Nanobody variants against a plastid lipid-associated protein/fibrillin domain

The target was a bacterial plastid lipid-associated protein/fibrillin conserved domain-containing protein, possibly a single domain of it.

Target sequence: MIDSKKALLLEMITGKNRGLLATPGDKAAILSALTQLEEFNPNPRPLEVPQLLEGNWRLLYTSSDELLGIGRFPLLELGQIYQCIRVADRKVYNIAEVQSLPLLEGLVSVAAEFEPVSEKRVNVKFNRFIIGSQRFIGYQSPNSLISDIEKGKKFIAIDFSLQARDQKGWLDITYLDEDLRIGRGNVGSVFVLTKVI

Starting nanobody, numbered sequentially along the chain: QVQLQESGGGLVQAGGSLRLSCAASGSISNVVMTGWYRQAPGKEREFVAAIFWNGNINYADSVKGRFTISRDNAKNTVYLQMNSLKPEDTAVYYCAVFAVRPFIATYWGQGTQVTVSS

Co-folded model of the target and the binder:
């Protein structure tokens, strides 16, 4: 029942390149499918199950044209996109791997703190931005990058703090199980993610 | 949806000057970088100049000392002053904004043609 609704959603997302190749009809069908799945959310209070929320999540689909805008730039392709949650520290790390034709691999990363404001909603305060080459950053994996950030490493990259600004954002976690998460942001965008190692 | 609009391109003789403008149609929160990129026919798009949230500025080596990027926060506009123009500066110039949301956000303009005749 839940498994069949999950399988349907994942099938609809397959081949759409996180949404870059989704037609308006695809987007409408995906929205309908994910909305039906949200009605069977096994964890309606996701912030009360930190063990499920914790970890690295990979983006499967978004309706955000702004996030996908990296993929519209000629000679740049979106690689994997991660949102890594560290619940005990109340931190989240957004990591986008950018693939260029050969020899040039880029990385864009944003570190943030999150603050629970209800059982399913978090406010997000962004505090660090990193953009550069994967080679000069020394990027091996999401976990290794996060470790370097937490140790205070300064990267050979564009790397600066996002302090003392009006940086309002919130995200509702509208579905959560052991390997799938759906979020909805304050501008109406939806995000479908799968947990990875 | 916010759109970026470039203006100020055109035809100019070598050694001349142009000033490009990039204006956003609405507010973009949490901007971390606004930059200029260019693409000549048959070439890859290349970085030209960027201005960051904290006021830091970077230039490509090929334009350093000739081009100046600046920002007018009151007008929500970023400028590229291009002096001592050379035929090799001929390209379509694109404005780009990188911002942070729950994930990374990018915005690109449509481009403006700059042609430098010898």

All structures and outcomes here were predicted computationally, and none was tested by experiment.

The first variant, R101E/T106A in CDR3, was predicted to bind better than the start, which could not be placed reliably on the target. Binder A106 made a backbone-to-backbone hydrogen bond with target E66 and lay against target G69 and I70, while binder E101 found no consistent partner. A small side chain may let the loop approach this helix, but the two changes were not separated. This variant became the current lead.

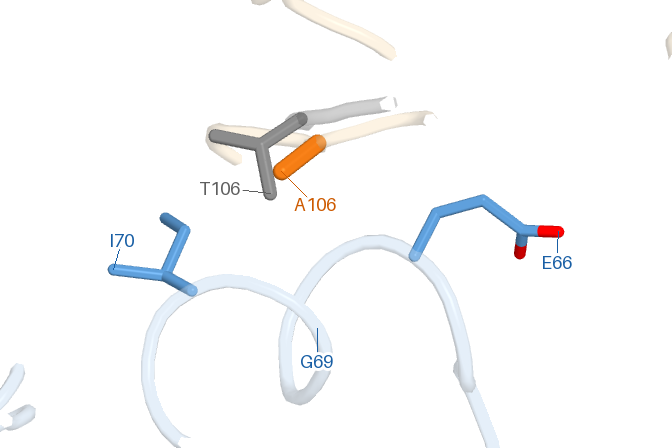
T106A beside target E66, G69 and I70, with the old side chain in gray, the new one in orange and target residues in blue. In every panel, a dashed line is a polar contact in that particular model; a bond that most other predictions lack is treated as absent in the text.

V100L/Y107K left predicted binding about the same and was not kept. Leucine at binder position 100 met target V110 and F126 just as valine had, suggesting room for a slightly larger aliphatic group. Binder K107 only grazed target E66, where the tyrosine had packed.

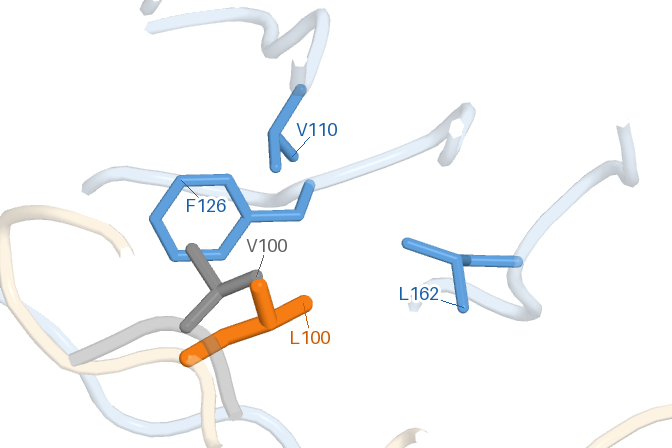
V100L with target V110, F126 and L162.

I104N was predicted to impair binding. Binder I104 had sat against target I70, V108 and V110, and with asparagine the nanobody no longer had a reliable placement. A polar amide is probably a poor match for this aliphatic patch. Isoleucine stayed.

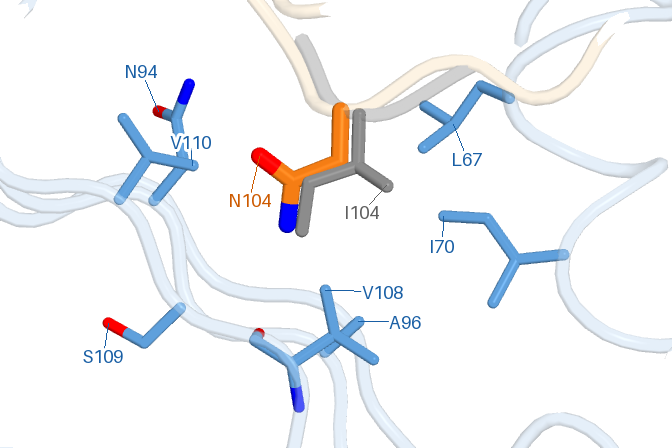
I104N with target L67, I70, V108 and V110.

F98N was expected to give a weaker binder and was set aside. Binder F98 had contacted target I70, whereas the asparagine lay against target F73. Although the neighboring CDR3 residues F103 and I104 gained contacts, these apparently did not compensate for replacing a nonpolar ring with an amide in hydrophobic surroundings.

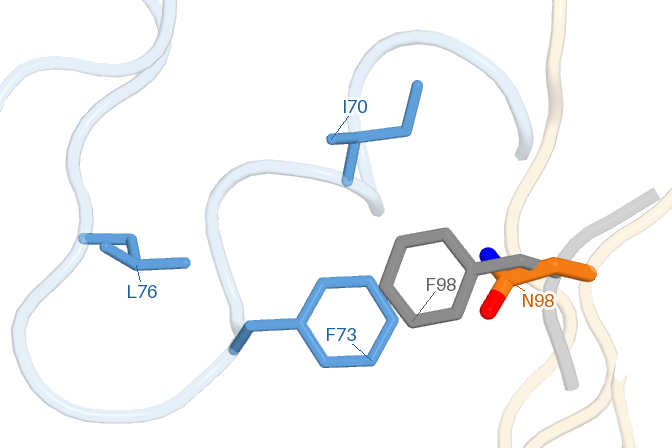
F98N near target I70, F73 and L76.

N56D/F103Y made little difference to predicted binding, and the current lead stood. In CDR2, the aspartate gave up a marginal contact with target I158. Binder Y103 kept the phenylalanine's contacts with target L67, Q83 and F191 and added a hydrogen bond to Q83. That bond may only have repaid the cost of taking the hydroxyl out of water.

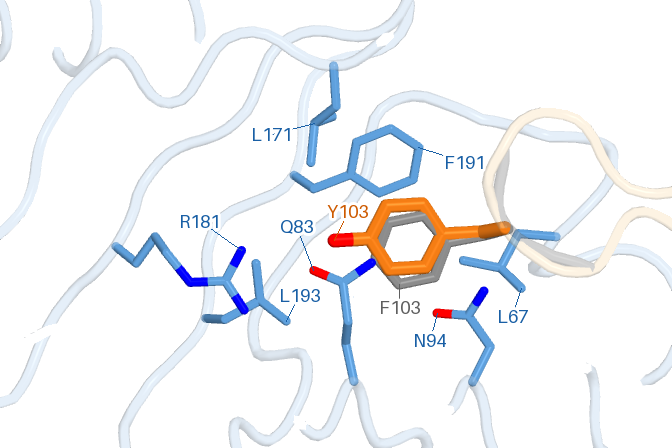
F103Y among target L67, Q83, N94 and F191.

N58I, in CDR2, was predicted to improve binding and joined the current lead. Both side chains only brushed target I158, so the local contacts do not explain the gain. Elsewhere, binder N30 and P102 reached target F126 and binder F103 reached target I81, while contacts with target G69 and I70 loosened. A small shift of the whole interface may have contributed.

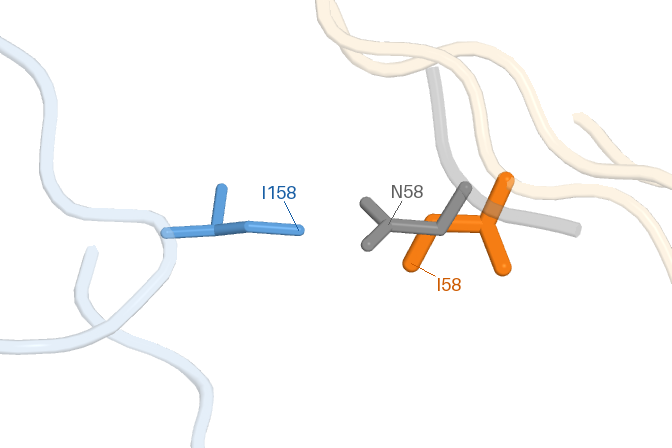
N58I next to target I158.

With A105L, expected binding was essentially unchanged. The binder's alanine had rested on target E66, and leucine extended to target L67 as well. The extra nonpolar contact along the helix brought no evident benefit, so alanine was retained.

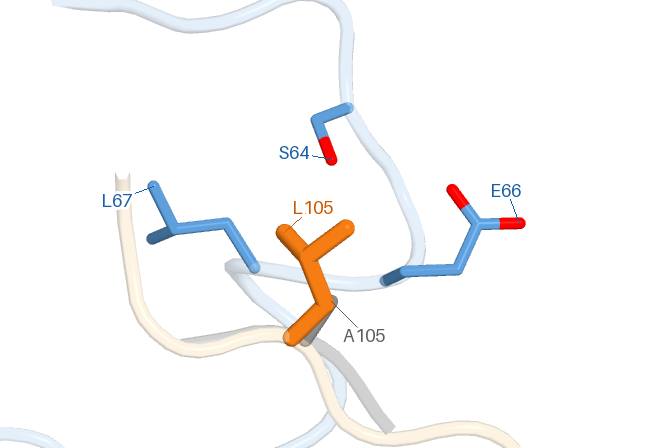
A105L beside target S64, E66 and L67.

V32M, in CDR1, was predicted to bind far worse and was discarded. Methionine kept the valine's contact with target F129 and added target L162, but binder N54 lost target F160 and binder P102 lost target F126. The longer side chain may have pushed neighboring loops away from this aromatic surface.

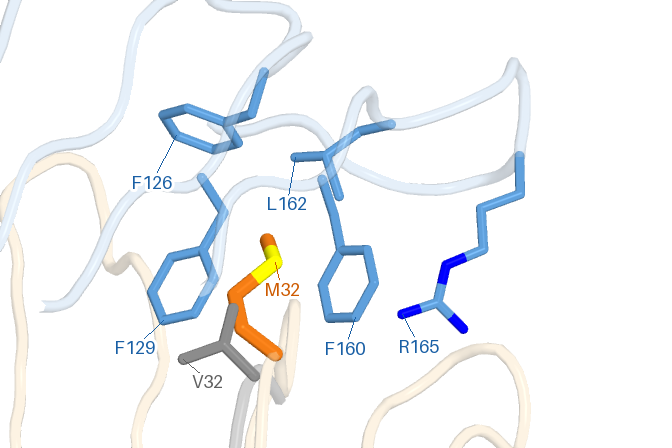
V32M with target F126, F129, F160 and L162.

The variant F103Y/A106S/Y107F was expected to be a weaker binder than the current lead. Binder Y103 hydrogen bonded to target Q83 but lost target I81. Binder S106 kept the backbone bond to target E66 and added hydrogen bonds to the backbone of target E66 and I70, while binder F107 lay on E66 as tyrosine had. Burying new hydroxyls may have cost more than their bonds returned, though no single change could be blamed. None was kept.

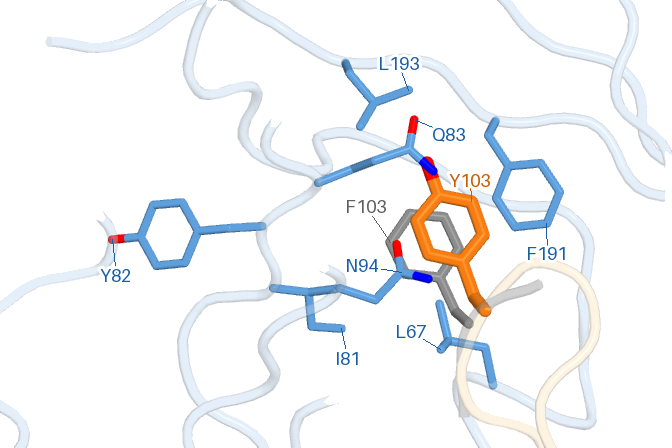
F103Y with target L67, I81, Q83, N94 and F191.

W53L/F98L/Y107K was predicted to bind better and became the current lead. Binder L53 covered target F160 as tryptophan had, binder position 98 moved from target F73 to F129, and binder K107 formed a salt bridge with target E66. Binder V32 and V100 also gained target L162, and binder A96 gained target F73. Smaller side chains that remained hydrophobic may have let the surfaces settle together.

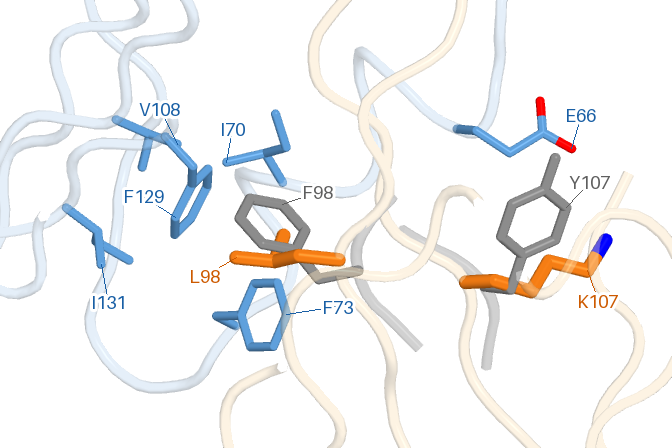
F98L and Y107K with target E66, I70, F73 and F129.

The reversion K107Y had no appreciable effect on predicted binding. Tyrosine packed against target E66 in place of the salt bridge, so the charge pair appeared dispensable. The preceding gain therefore probably came from W53L, F98L or both. The current lead kept K107.

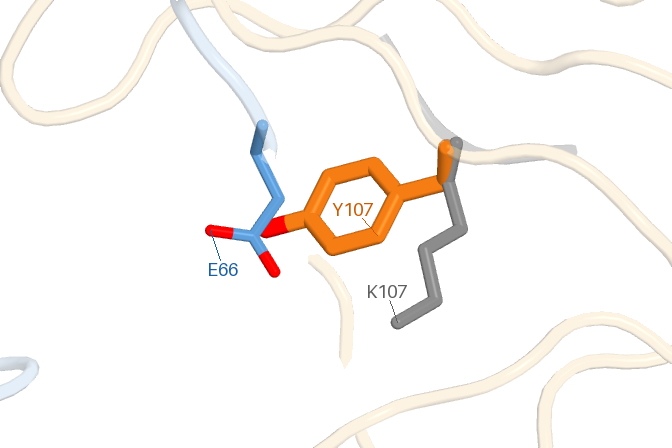
K107Y beside target E66.

M33N/E101D/I104V was predicted to impair binding severely and was dropped. Binder M33 had contacted target F73, binder I104 had contacted target I70 and V108, and binder E101 had only skimmed target F126. The variant had no dependable binding position. Loss of nonpolar surface at positions 33 and 104 is a plausible cause, but the changes were not tested separately.

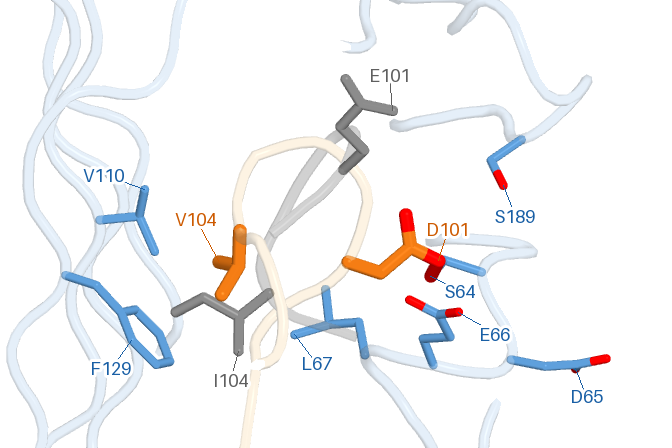
I104V and E101D with target E66, L67, V110 and F129.

I104A/A106R was expected to be a much weaker binder. Binder A104 scarcely reached target L67, I70 and V108, probably leaving the hydrophobic patch underfilled. Binder R106 kept the backbone bond to target E66 and the contact with F73, but touched G69 instead of I70, and binder W108 lost target R72. Lost bulk at 104, added bulk and charge at 106, or both could have been responsible. Neither change was carried forward.

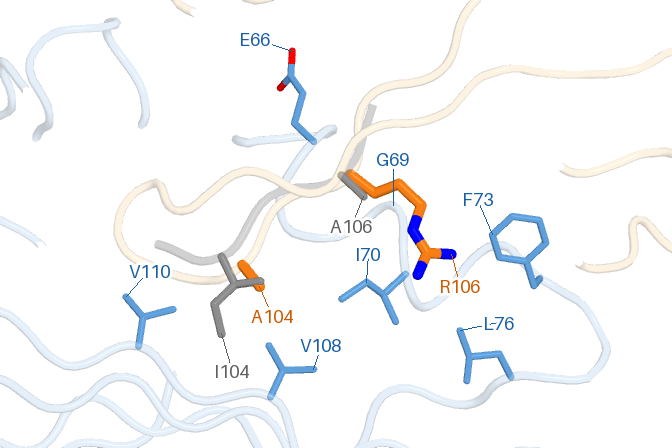
A106R and I104A with target E66, G69, I70, F73 and V108.

F103N was predicted to bind worse. The binder's phenyl ring had spanned target L67, I81, Q83, N94 and F191, whereas asparagine reached only F191. This pocket appeared to need a large, mostly nonpolar side chain, and phenylalanine stayed.

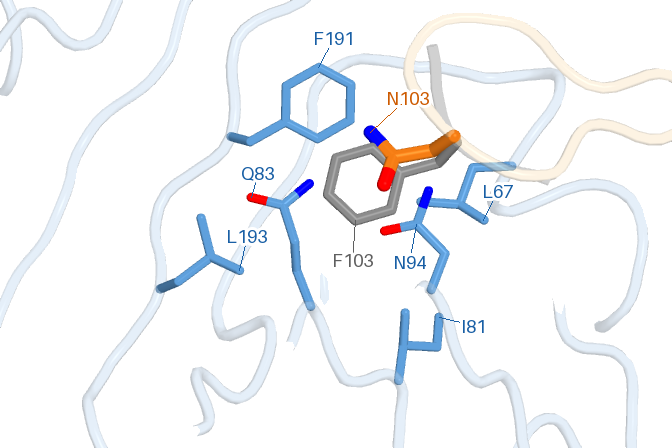
F103N among target L67, I81, Q83, N94 and F191.

N56T/A105L was expected to bind about as well as the current lead and was not adopted. Binder T56 sat more fully against target I158 than asparagine had, and binder L105 again added target L67, while binder V100 lost target L162. As before, more contact at position 105 came with no net gain.

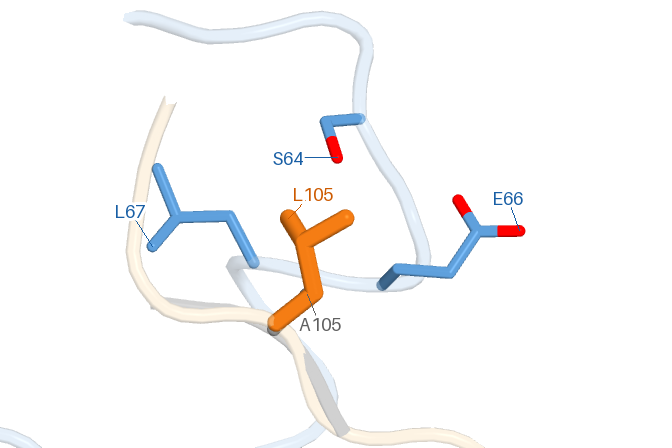
A105L near target S64, E66 and L67.

I104E was predicted to weaken binding, so isoleucine remained. The glutamate lay against target V108 and V110 and hydrogen bonded to the V110 backbone, but lost target I70. The bond probably could not pay for placing a charge among aliphatic side chains.

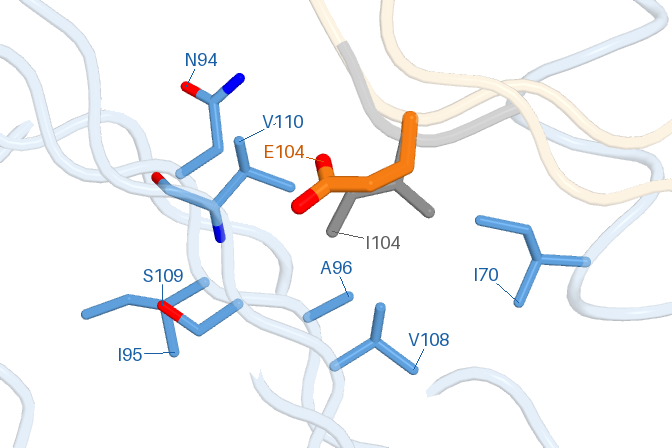
I104E with target I70, V108, S109 and V110.

Predicted binding held steady with I57L/P102V, which was not kept. Binder position 57 had no persistent target contact with either side chain. Binder V102 preserved the proline's backbone hydrogen bond to target N94 and exchanged target F191 for L171, suggesting that the proline ring was not essential.

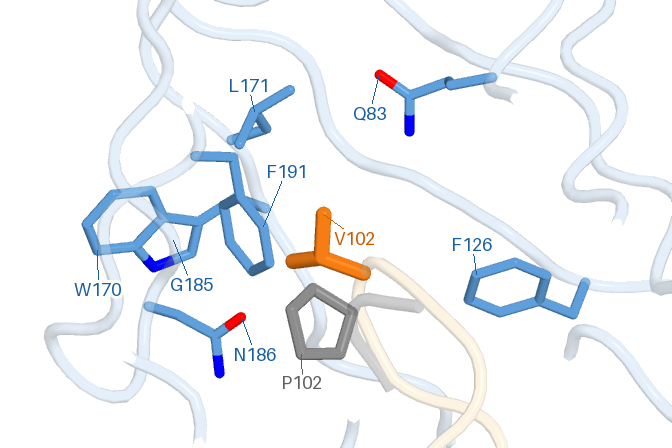
P102V with target F126, L171, N186 and F191.

N56R was predicted to bind neither better nor worse. Arginine lay along target I158, which the binder's asparagine had only grazed. Together with the aspartate and threonine variants, this suggested a position largely indifferent to size and charge. The current lead was unchanged.

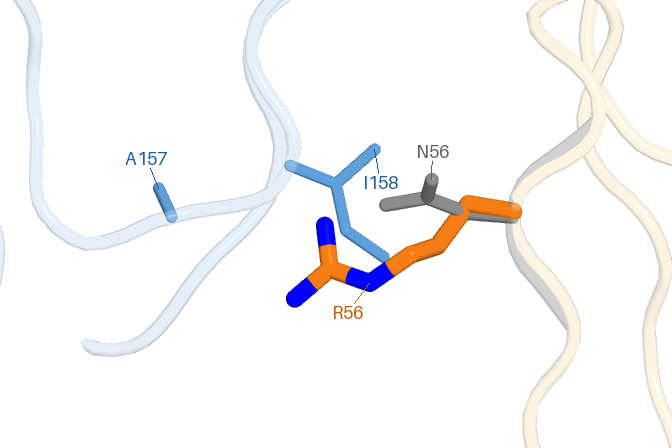
N56R beside target A157 and I158.

The best design overall was W53L/N58I/F98L/R101E/T106A/Y107K. It was predicted to bind far better than the start, with moderate confidence in the modelled interface.

Final sequence: QVQLQESGGGLVQAGGSLRLSCAASGSISNVVMTGWYRQAPGKEREFVAAIFLNGNIIYADSVKGRFTISRDNAKNTVYLQMNSLKPEDTAVYYCAVLAVEPFIAAKWGQGTQVTVSS

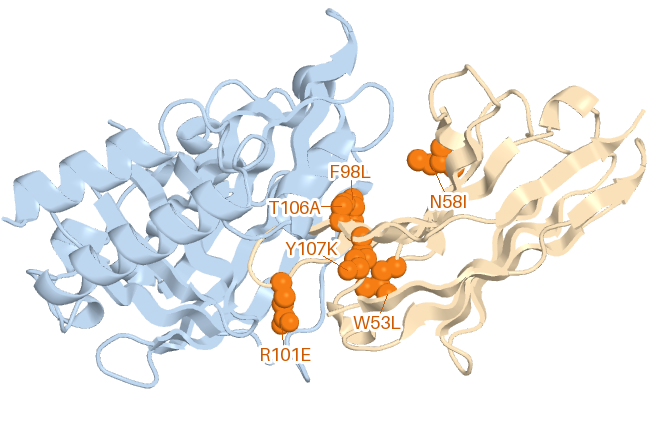
The final complex, with the target in pale blue, the binder in pale orange and side chains that differ from the start as orange spheres.

The predictions favored a largely hydrophobic interface centered on CDR3. Binder position 103 preferred an aromatic ring in the pocket around target L67, Q83 and F191, and position 104 did best as isoleucine against target I70 and V108. Backbone hydrogen bonds joined binder 102 to target N94 and binder 106 to target E66, with alanine at 106 in every lead. Binder V32, F52, L53, L98 and V100 covered the nonpolar surface around target F126, F129, F160 and L162, while binder M33, Y37 and W108 gathered around target F73. Isoleucine was favored at 58 for unclear reasons, and the leucines at 53 and 98 were supported only as a pair. Binder positions 56, 57, 100, 102, 105 and 107 tolerated substitution.

The predictions argued against asparagine at 98, 103 or 104, a negative charge at 104, and a long side chain such as methionine at 32. Less directly, they also argued against shrinking 104, making 33 polar, or putting a polar or bulky residue at 106. Added side-chain hydrogen bonds and a salt bridge gave no clear predicted benefit, so the choices best supported were nonpolar side chains sized to fit.